Designing a nanobody against the endonuclease VapC

The site on the tRNA(fMet)-specific endonuclease VapC from Lentisphaerota is mostly helical, and it mixes nonpolar side chains with acidic and basic ones. A binder, here a nanobody, has to cover the nonpolar groups without burying charges that have no partner.

Target sequence: MKKIFIDTNILLDVLLKRPEFHQAAAHIWADCESGKAEGCISAISLNNLHFIMARKAGKNHAIESVRIVLNIFEVIPLDDKILRLAAELPHKDFEDAIQLFSAVQSKADCIITRDTSHFPKEYLPVISPTDYLQAL

Starting nanobody: EVQLVESGGGLVQTGGSLRLSCTASGSISSFFSMGWYRQVPGTQYELVAGILLQSVIRYEDSVKGRFTISRDNAKNTLYLQMNSLKPEDTGMYYCAGRLGETGRKSWGQGTQVTVSS

Folding the sequences together gives this model.
């Protein structure tokens, strides 16, 4: 079974039905929900997801979205080790660095993200939703 | 909570068709996702077809083009139209739904589909 780390924006693509992106994101989500793949996320992703969902869709929808995500995806704890590694990574968005080192610490097989250029490729494979779906 | 009851299974010859129905005791619009799963004895459940957010549909590769998932909100029923059935489609078929409010999954009791040569 493949363990895949899911970028926060993939979850949002599904939950906000983002045009152009939600179809591929929903297929990845369905693989995780059915157990075909083992999906994991950073703990910071839930906080950011709630913040964005509350602003765009209201507080009730935001907390419901958190409950759904908690029942489908493994949450990787955010600890001191991840934060120190993220802080040492030059020229990267801090949230993306946290996600990267959460994926590394959880021993994920890859990171799934639309923004593959936002993640360094020397730690583990970084794959777009489209490329993930085409590979199998 | 919300109960799901499957019907429409049975014995059919290769190439035949069946339509499965899954009726909910409450509104199916309360589900974030719904789907049909199947299990061959000794295996894990596999998603056959799913609907996410009431509109995004996914099929397992082996059934794509042969099976059609649909829903009728007025009847609180999820359907699976199964055409061009093959012996490898034999199994217990389950309806499942994930409630939007809680994130918890409800399962039906299953309906047997048997495809003979």

Numbering runs sequentially along each chain and follows no antibody scheme. All structures here are predicted, and every binding outcome is inferred from them without measurement. Each design is compared with its parent, the best design so far.

1. Q: The binder's Glu101, in CDR3, makes a backbone hydrogen bond to target Arg67. What is the net effect of E101S on binding? A: Essentially none is predicted, and the parent stays. Ser101 keeps the bond, which evidently does not need the carboxylate.

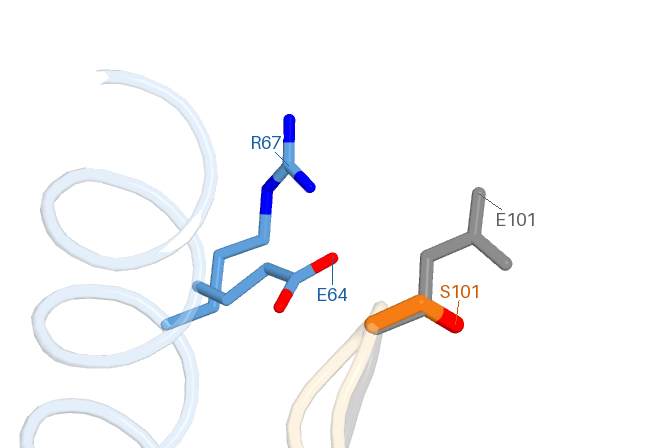
E101S beside target Glu64 and Arg67, with the old side chain gray, the new one orange and target residues blue. Here and below, any dashes link polar atoms that lie close in one sampled model; some don't hold up in repeat predictions, and the text doesn't count them.

2. Q: Ser33 in CDR1 hydrogen-bonds to target Glu33. Does binding go down after S33R? A: Yes, predicted binding falls sharply. The design has no reliable pose. Although arginine complements glutamate in charge, it is probably too large for the space that serine occupies.

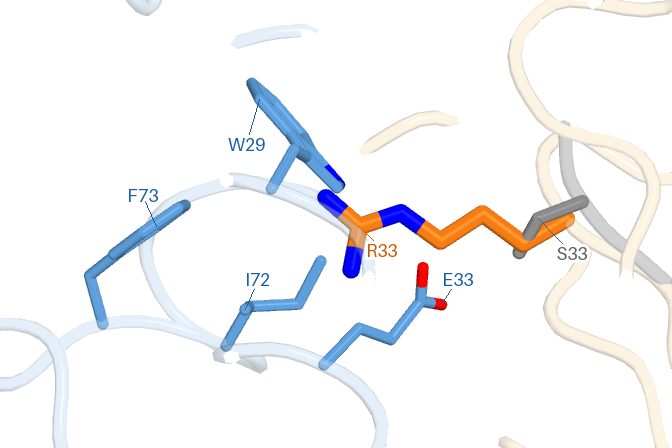
S33R overlaid on the parent's pose, with target Trp29, Glu33, Ile72 and Phe73.

3. Q: In CDR3, Leu99 grazes target Ile68, while Gly103 grazes target Arg67, Ile68 and Asn71. Suppose L99Y and G103D are introduced together: what happens to binding? A: It is expected to weaken greatly. No convincing complex emerges. Both replacements add bulk and may distort the loop, but their effects cannot be separated.

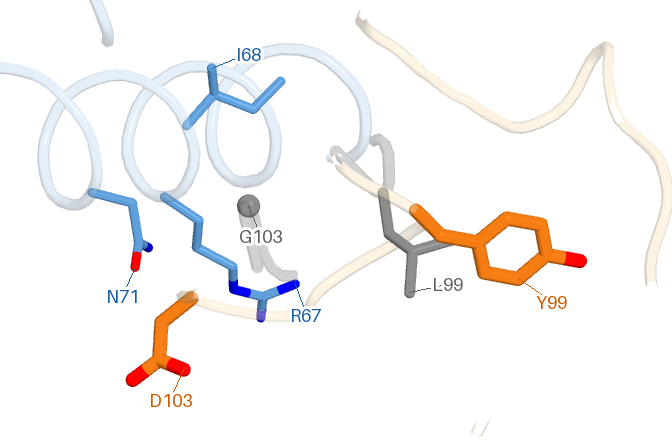
L99Y and G103D overlaid on the parent's pose, with target Arg67, Ile68 and Asn71.

4. Q: Gln54 in CDR2 has no consistent contact with the target. What is the net effect of Q54N? A: A predicted gain in binding, and this design becomes the parent. Asn54 has no regular partner either, but nearby packing changes. Binder Leu52 trades target Ala26 for Ala30 and Glu33, binder Leu53 trades target Lys17 for Ala26, and framework Tyr37 leaves target Ser34. The shorter amide may act indirectly, by letting CDR2 settle differently.

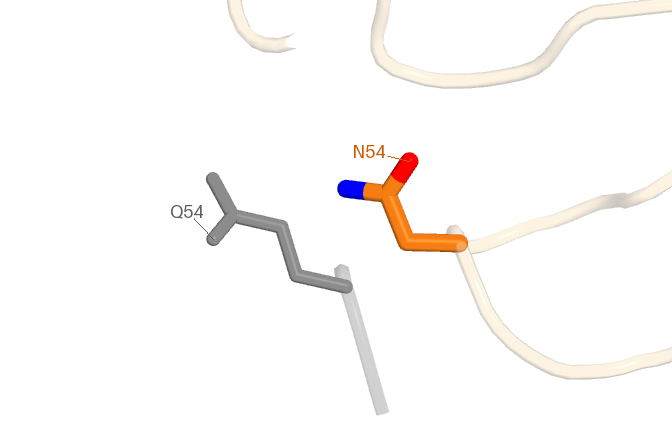
Q54N, with no target residue close enough to draw.

5. Q: Arg98 in CDR3 forms a salt bridge with target Glu33 and rests against Ile72, while binder Gly103 skims target Arg67, Ile68 and Asn71. Does binding go down with R98F and G103E? A: Yes, steeply, according to the prediction. The binder cannot be placed with confidence. Phenylalanine cannot form the salt bridge and glutamate may crowd the target helix, so either could be responsible.

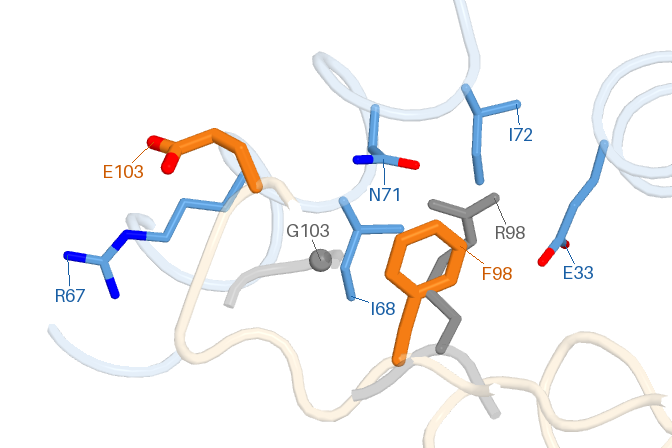
R98F and G103E with target Glu33, Arg67, Ile68, Asn71 and Ile72.

6. Q: Phe32 in CDR1 lies against target Trp29 and Ile68, and binder Gly103 lightly touches target Arg67, Ile68 and Asn71. Suppose F32Y and G103E are introduced: what happens? A: Binding is predicted to weaken greatly, with no dependable pose. The new hydroxyl may suit its nonpolar surroundings poorly. However, all three designs that make position 103 acidic fare badly, which casts suspicion on that change without isolating it.

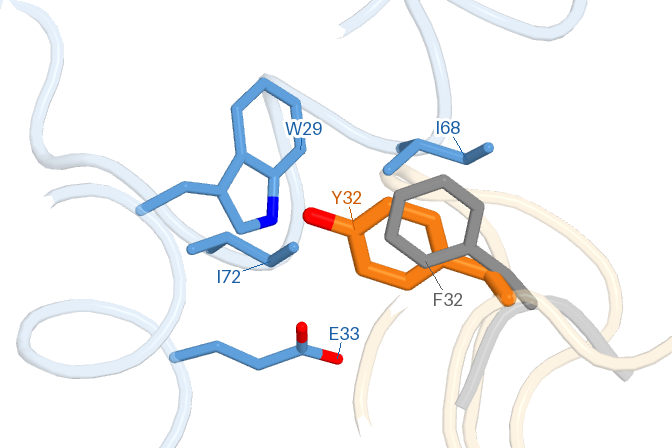
F32Y overlaid on the parent's pose, with target Trp29, Glu33, Ile68 and Ile72.

7. Q: Binder Arg98 pairs with target Glu33 and leans on Ile72. What is the net effect of R98G alone? A: A large loss in computed binding. The pose becomes uncertain. This single replacement points to the arginine's importance, probably because it offers both a charged tip and a hydrocarbon stem, though glycine may also loosen the loop.

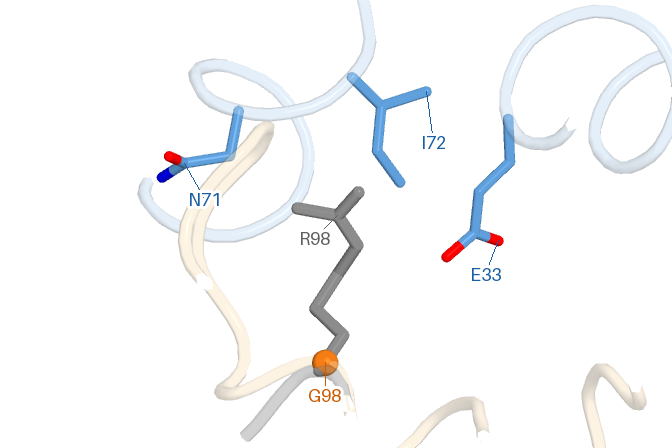
R98G overlaid on the parent's pose, with target Glu33, Asn71 and Ile72.

8. Q: Binder Glu101 still makes its backbone hydrogen bond to target Arg67. Does binding drop after E101I? A: Yes, the predicted drop is large, and no trustworthy pose remains. Since serine is tolerated in the starting design, lost charge is an unlikely explanation. Isoleucine's branched, nonpolar side chain may disturb the loop's shape.

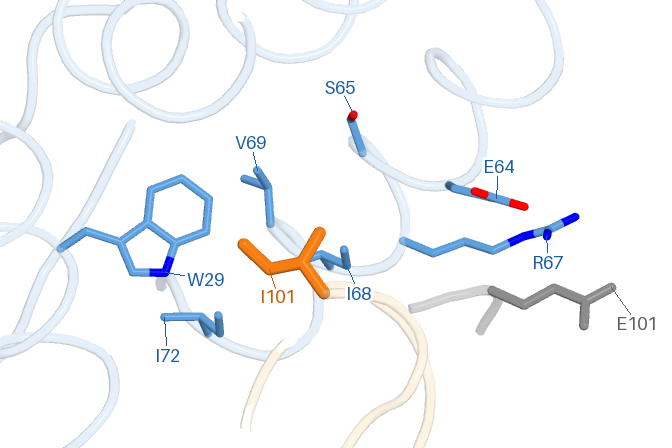
E101I overlaid on the parent's pose, with target Trp29, Glu64, Ser65, Arg67, Ile68, Val69 and Ile72.

9. Q: Leu52 in CDR2 sits against target Ala30, Glu33 and Ser34. Suppose L52N is introduced: what happens to binding? A: It is expected to become much weaker. The binder's placement is unresolved. Asparagine is close to leucine in size but polar, so the likely costs are lost hydrophobic contact and an amide cut off from water.

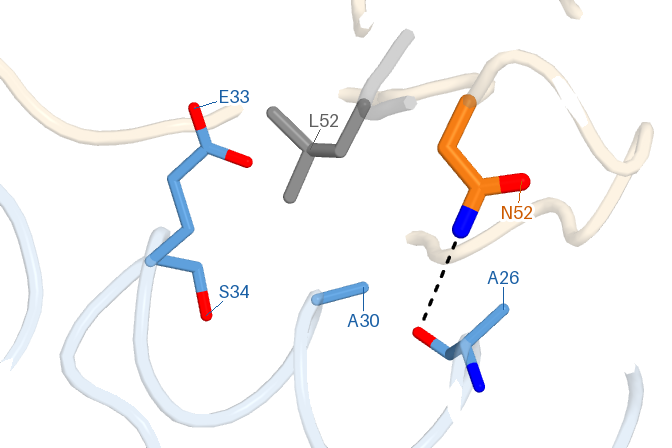
L52N with target Ala26, Ala30, Glu33 and Ser34.

10. Q: Gly100 in CDR3 only brushes target Glu64 and Ile68. What is the net effect of G100R? A: A gain in predicted binding, so this design, which retains Q54N, becomes the parent. Arg100 touches the same residues just as lightly, and the contacts do not explain the gain. Longer-range attraction to target Glu64 is one possibility.

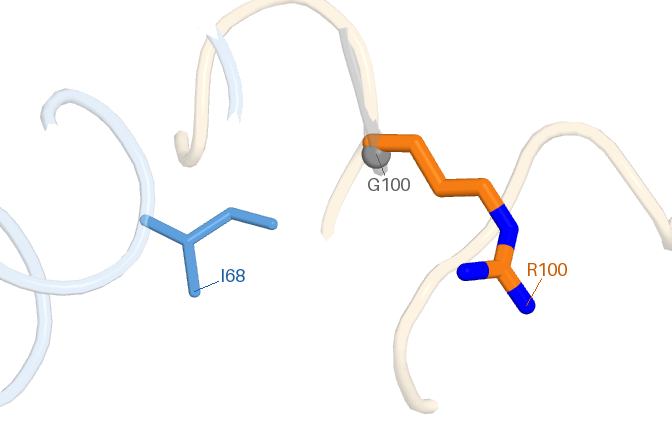
G100R with target Ile68.

11. Q: Arg58 in CDR2 hydrogen-bonds to the backbone and side chain of target His27, lies against Ala30 and forms a salt bridge with Asp31. Does binding go down after R58Y? A: Yes, modelled binding falls a long way, leaving no reliable pose. Tyrosine cannot reproduce this charged network, which probably anchors the parent's orientation.

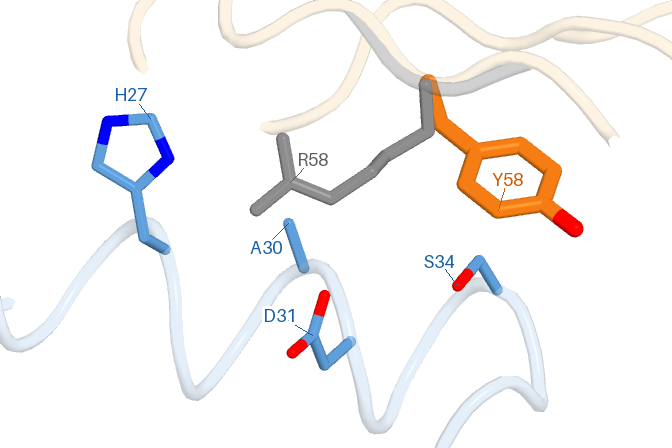
R58Y overlaid on the parent's pose, with target His27, Ala30, Asp31 and Ser34.

12. Q: Binder Glu101 holds target Arg67 through a backbone hydrogen bond. Suppose E101G is introduced: what happens? A: Binding is predicted to weaken. The bond survives, so the contacts offer no explanation. Glycine may make the loop too flexible, which would fit a position that accepts glutamate or serine but is sensitive to backbone shape.

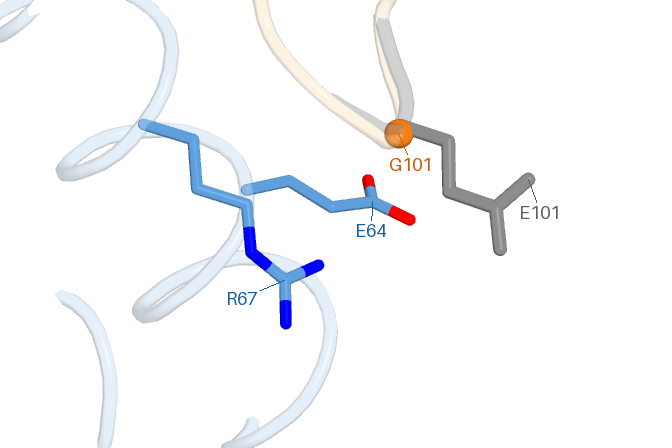
E101G with target Glu64 and Arg67.

13. Q: Ser55 in CDR2 makes no lasting contact with the target. What is the net effect of S55G? A: A large predicted loss, with no well-defined complex. No direct contact accounts for it, but the freer glycine backbone may unsettle the neighboring CDR2 residues that do meet the target.

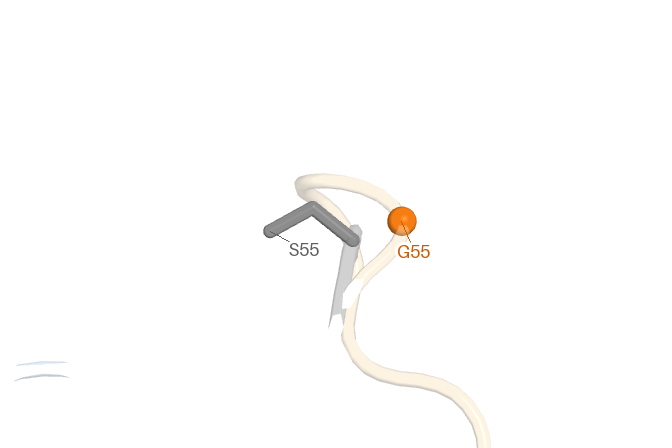
S55G overlaid on the parent's pose, with no target residue near enough to draw.

14. Q: Binder Ser33 hydrogen-bonds to target Glu33, and Arg104 in CDR3 just reaches target Asn71. Does binding decline with S33K and R104N? A: Yes, the computed decline is severe, and the pose is uncertain. As with S33R, a long basic side chain may not fit, although R104N could also contribute.

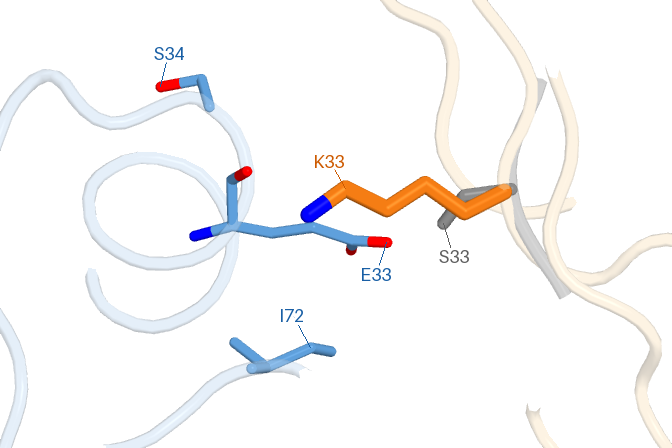
S33K overlaid on the parent's pose, with target Glu33, Ser34 and Ile72.

15. Q: Leu53 in CDR2 nestles against target Val14, Ala26 and Trp29, while binder Arg58 engages target His27, Ala30 and Asp31. Suppose L53F and R58Y are introduced together: what happens? A: Binding is predicted to improve, and both replacements are kept. The pose shifts. Phe53 now meets target His61, and Tyr58 lies against target His27 and Ala30. Binder Phe32 leaves target Trp29 and gains Leu15, Glu64 and Ser65. Binder Ser33 loses its bond to target Glu33, and framework Leu47 leaves target Ser34. Because R58Y alone fares badly on this same parent, Phe53 seems to allow an arrangement that suits tyrosine. L53F alone is untested.

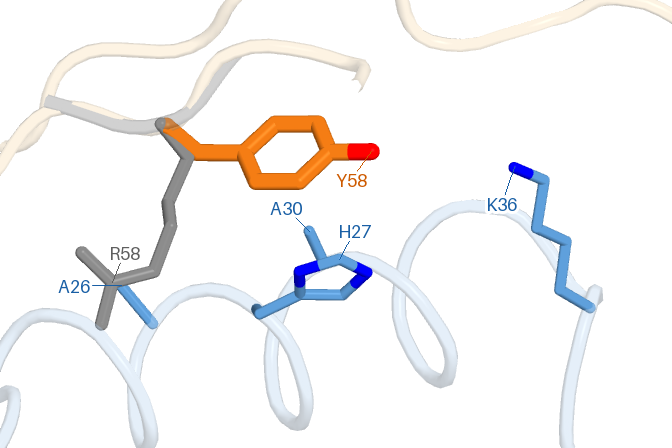
R58Y with the parent overlaid on the new pose, showing target Ala26, His27, Ala30 and Lys36.

Design 15 is the best overall. It carries L53F, Q54N, R58Y and G100R, has a confidently modelled interface, and is predicted to bind far better than the starting nanobody.

Final sequence: EVQLVESGGGLVQTGGSLRLSCTASGSISSFFSMGWYRQVPGTQYELVAGILFNSVIYYEDSVKGRFTISRDNAKNTLYLQMNSLKPEDTGMYYCAGRLRETGRKSWGQGTQVTVSS

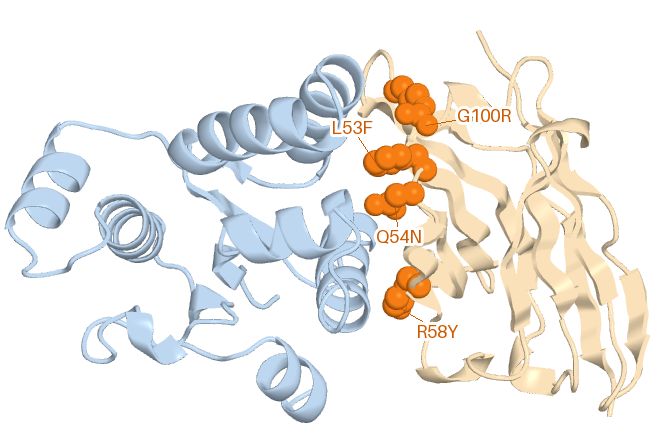
The final complex, with the target pale blue, the binder pale orange and the side chains that differ from the start as orange spheres.

The predictions favor a binder that meets this target's acidic residues with basic side chains from CDR3. In the final design, Arg98 and Lys105 form salt bridges with target Glu33, and binder Arg100 forms one with target Glu64. Binder Arg98 also covers target Ile68, Asn71 and Ile72. Backbone hydrogen bonds link binder Arg100 and Glu101 to target Arg67, and binder Thr102 to target Asn71.

Elsewhere, the predictions favor aromatic and aliphatic packing. Binder Phe32 spans target Leu15, Glu64, Ser65 and Ile68. The binder's Phe53 and Tyr58, as a pair, cover target His61, His27 and Ala30, while its Val56 meets target Val14, Lys17 and His22 and its Leu47 meets target Ala30. A short amide suits binder position 54, which in the final pose hydrogen-bonds to the backbone of target Val14 and Leu15.

In the binder, the predictions argue against removing Arg98, introducing Tyr58 without Phe53, or placing asparagine at 52, glycine at 55, or glycine or isoleucine at 101. Long basic residues at 33 and acidic ones at 103 also look unfavorable, though the evidence for 103 comes only from paired replacements. These cautions all arise before the pose shifts, and may not carry over unchanged to the final arrangement.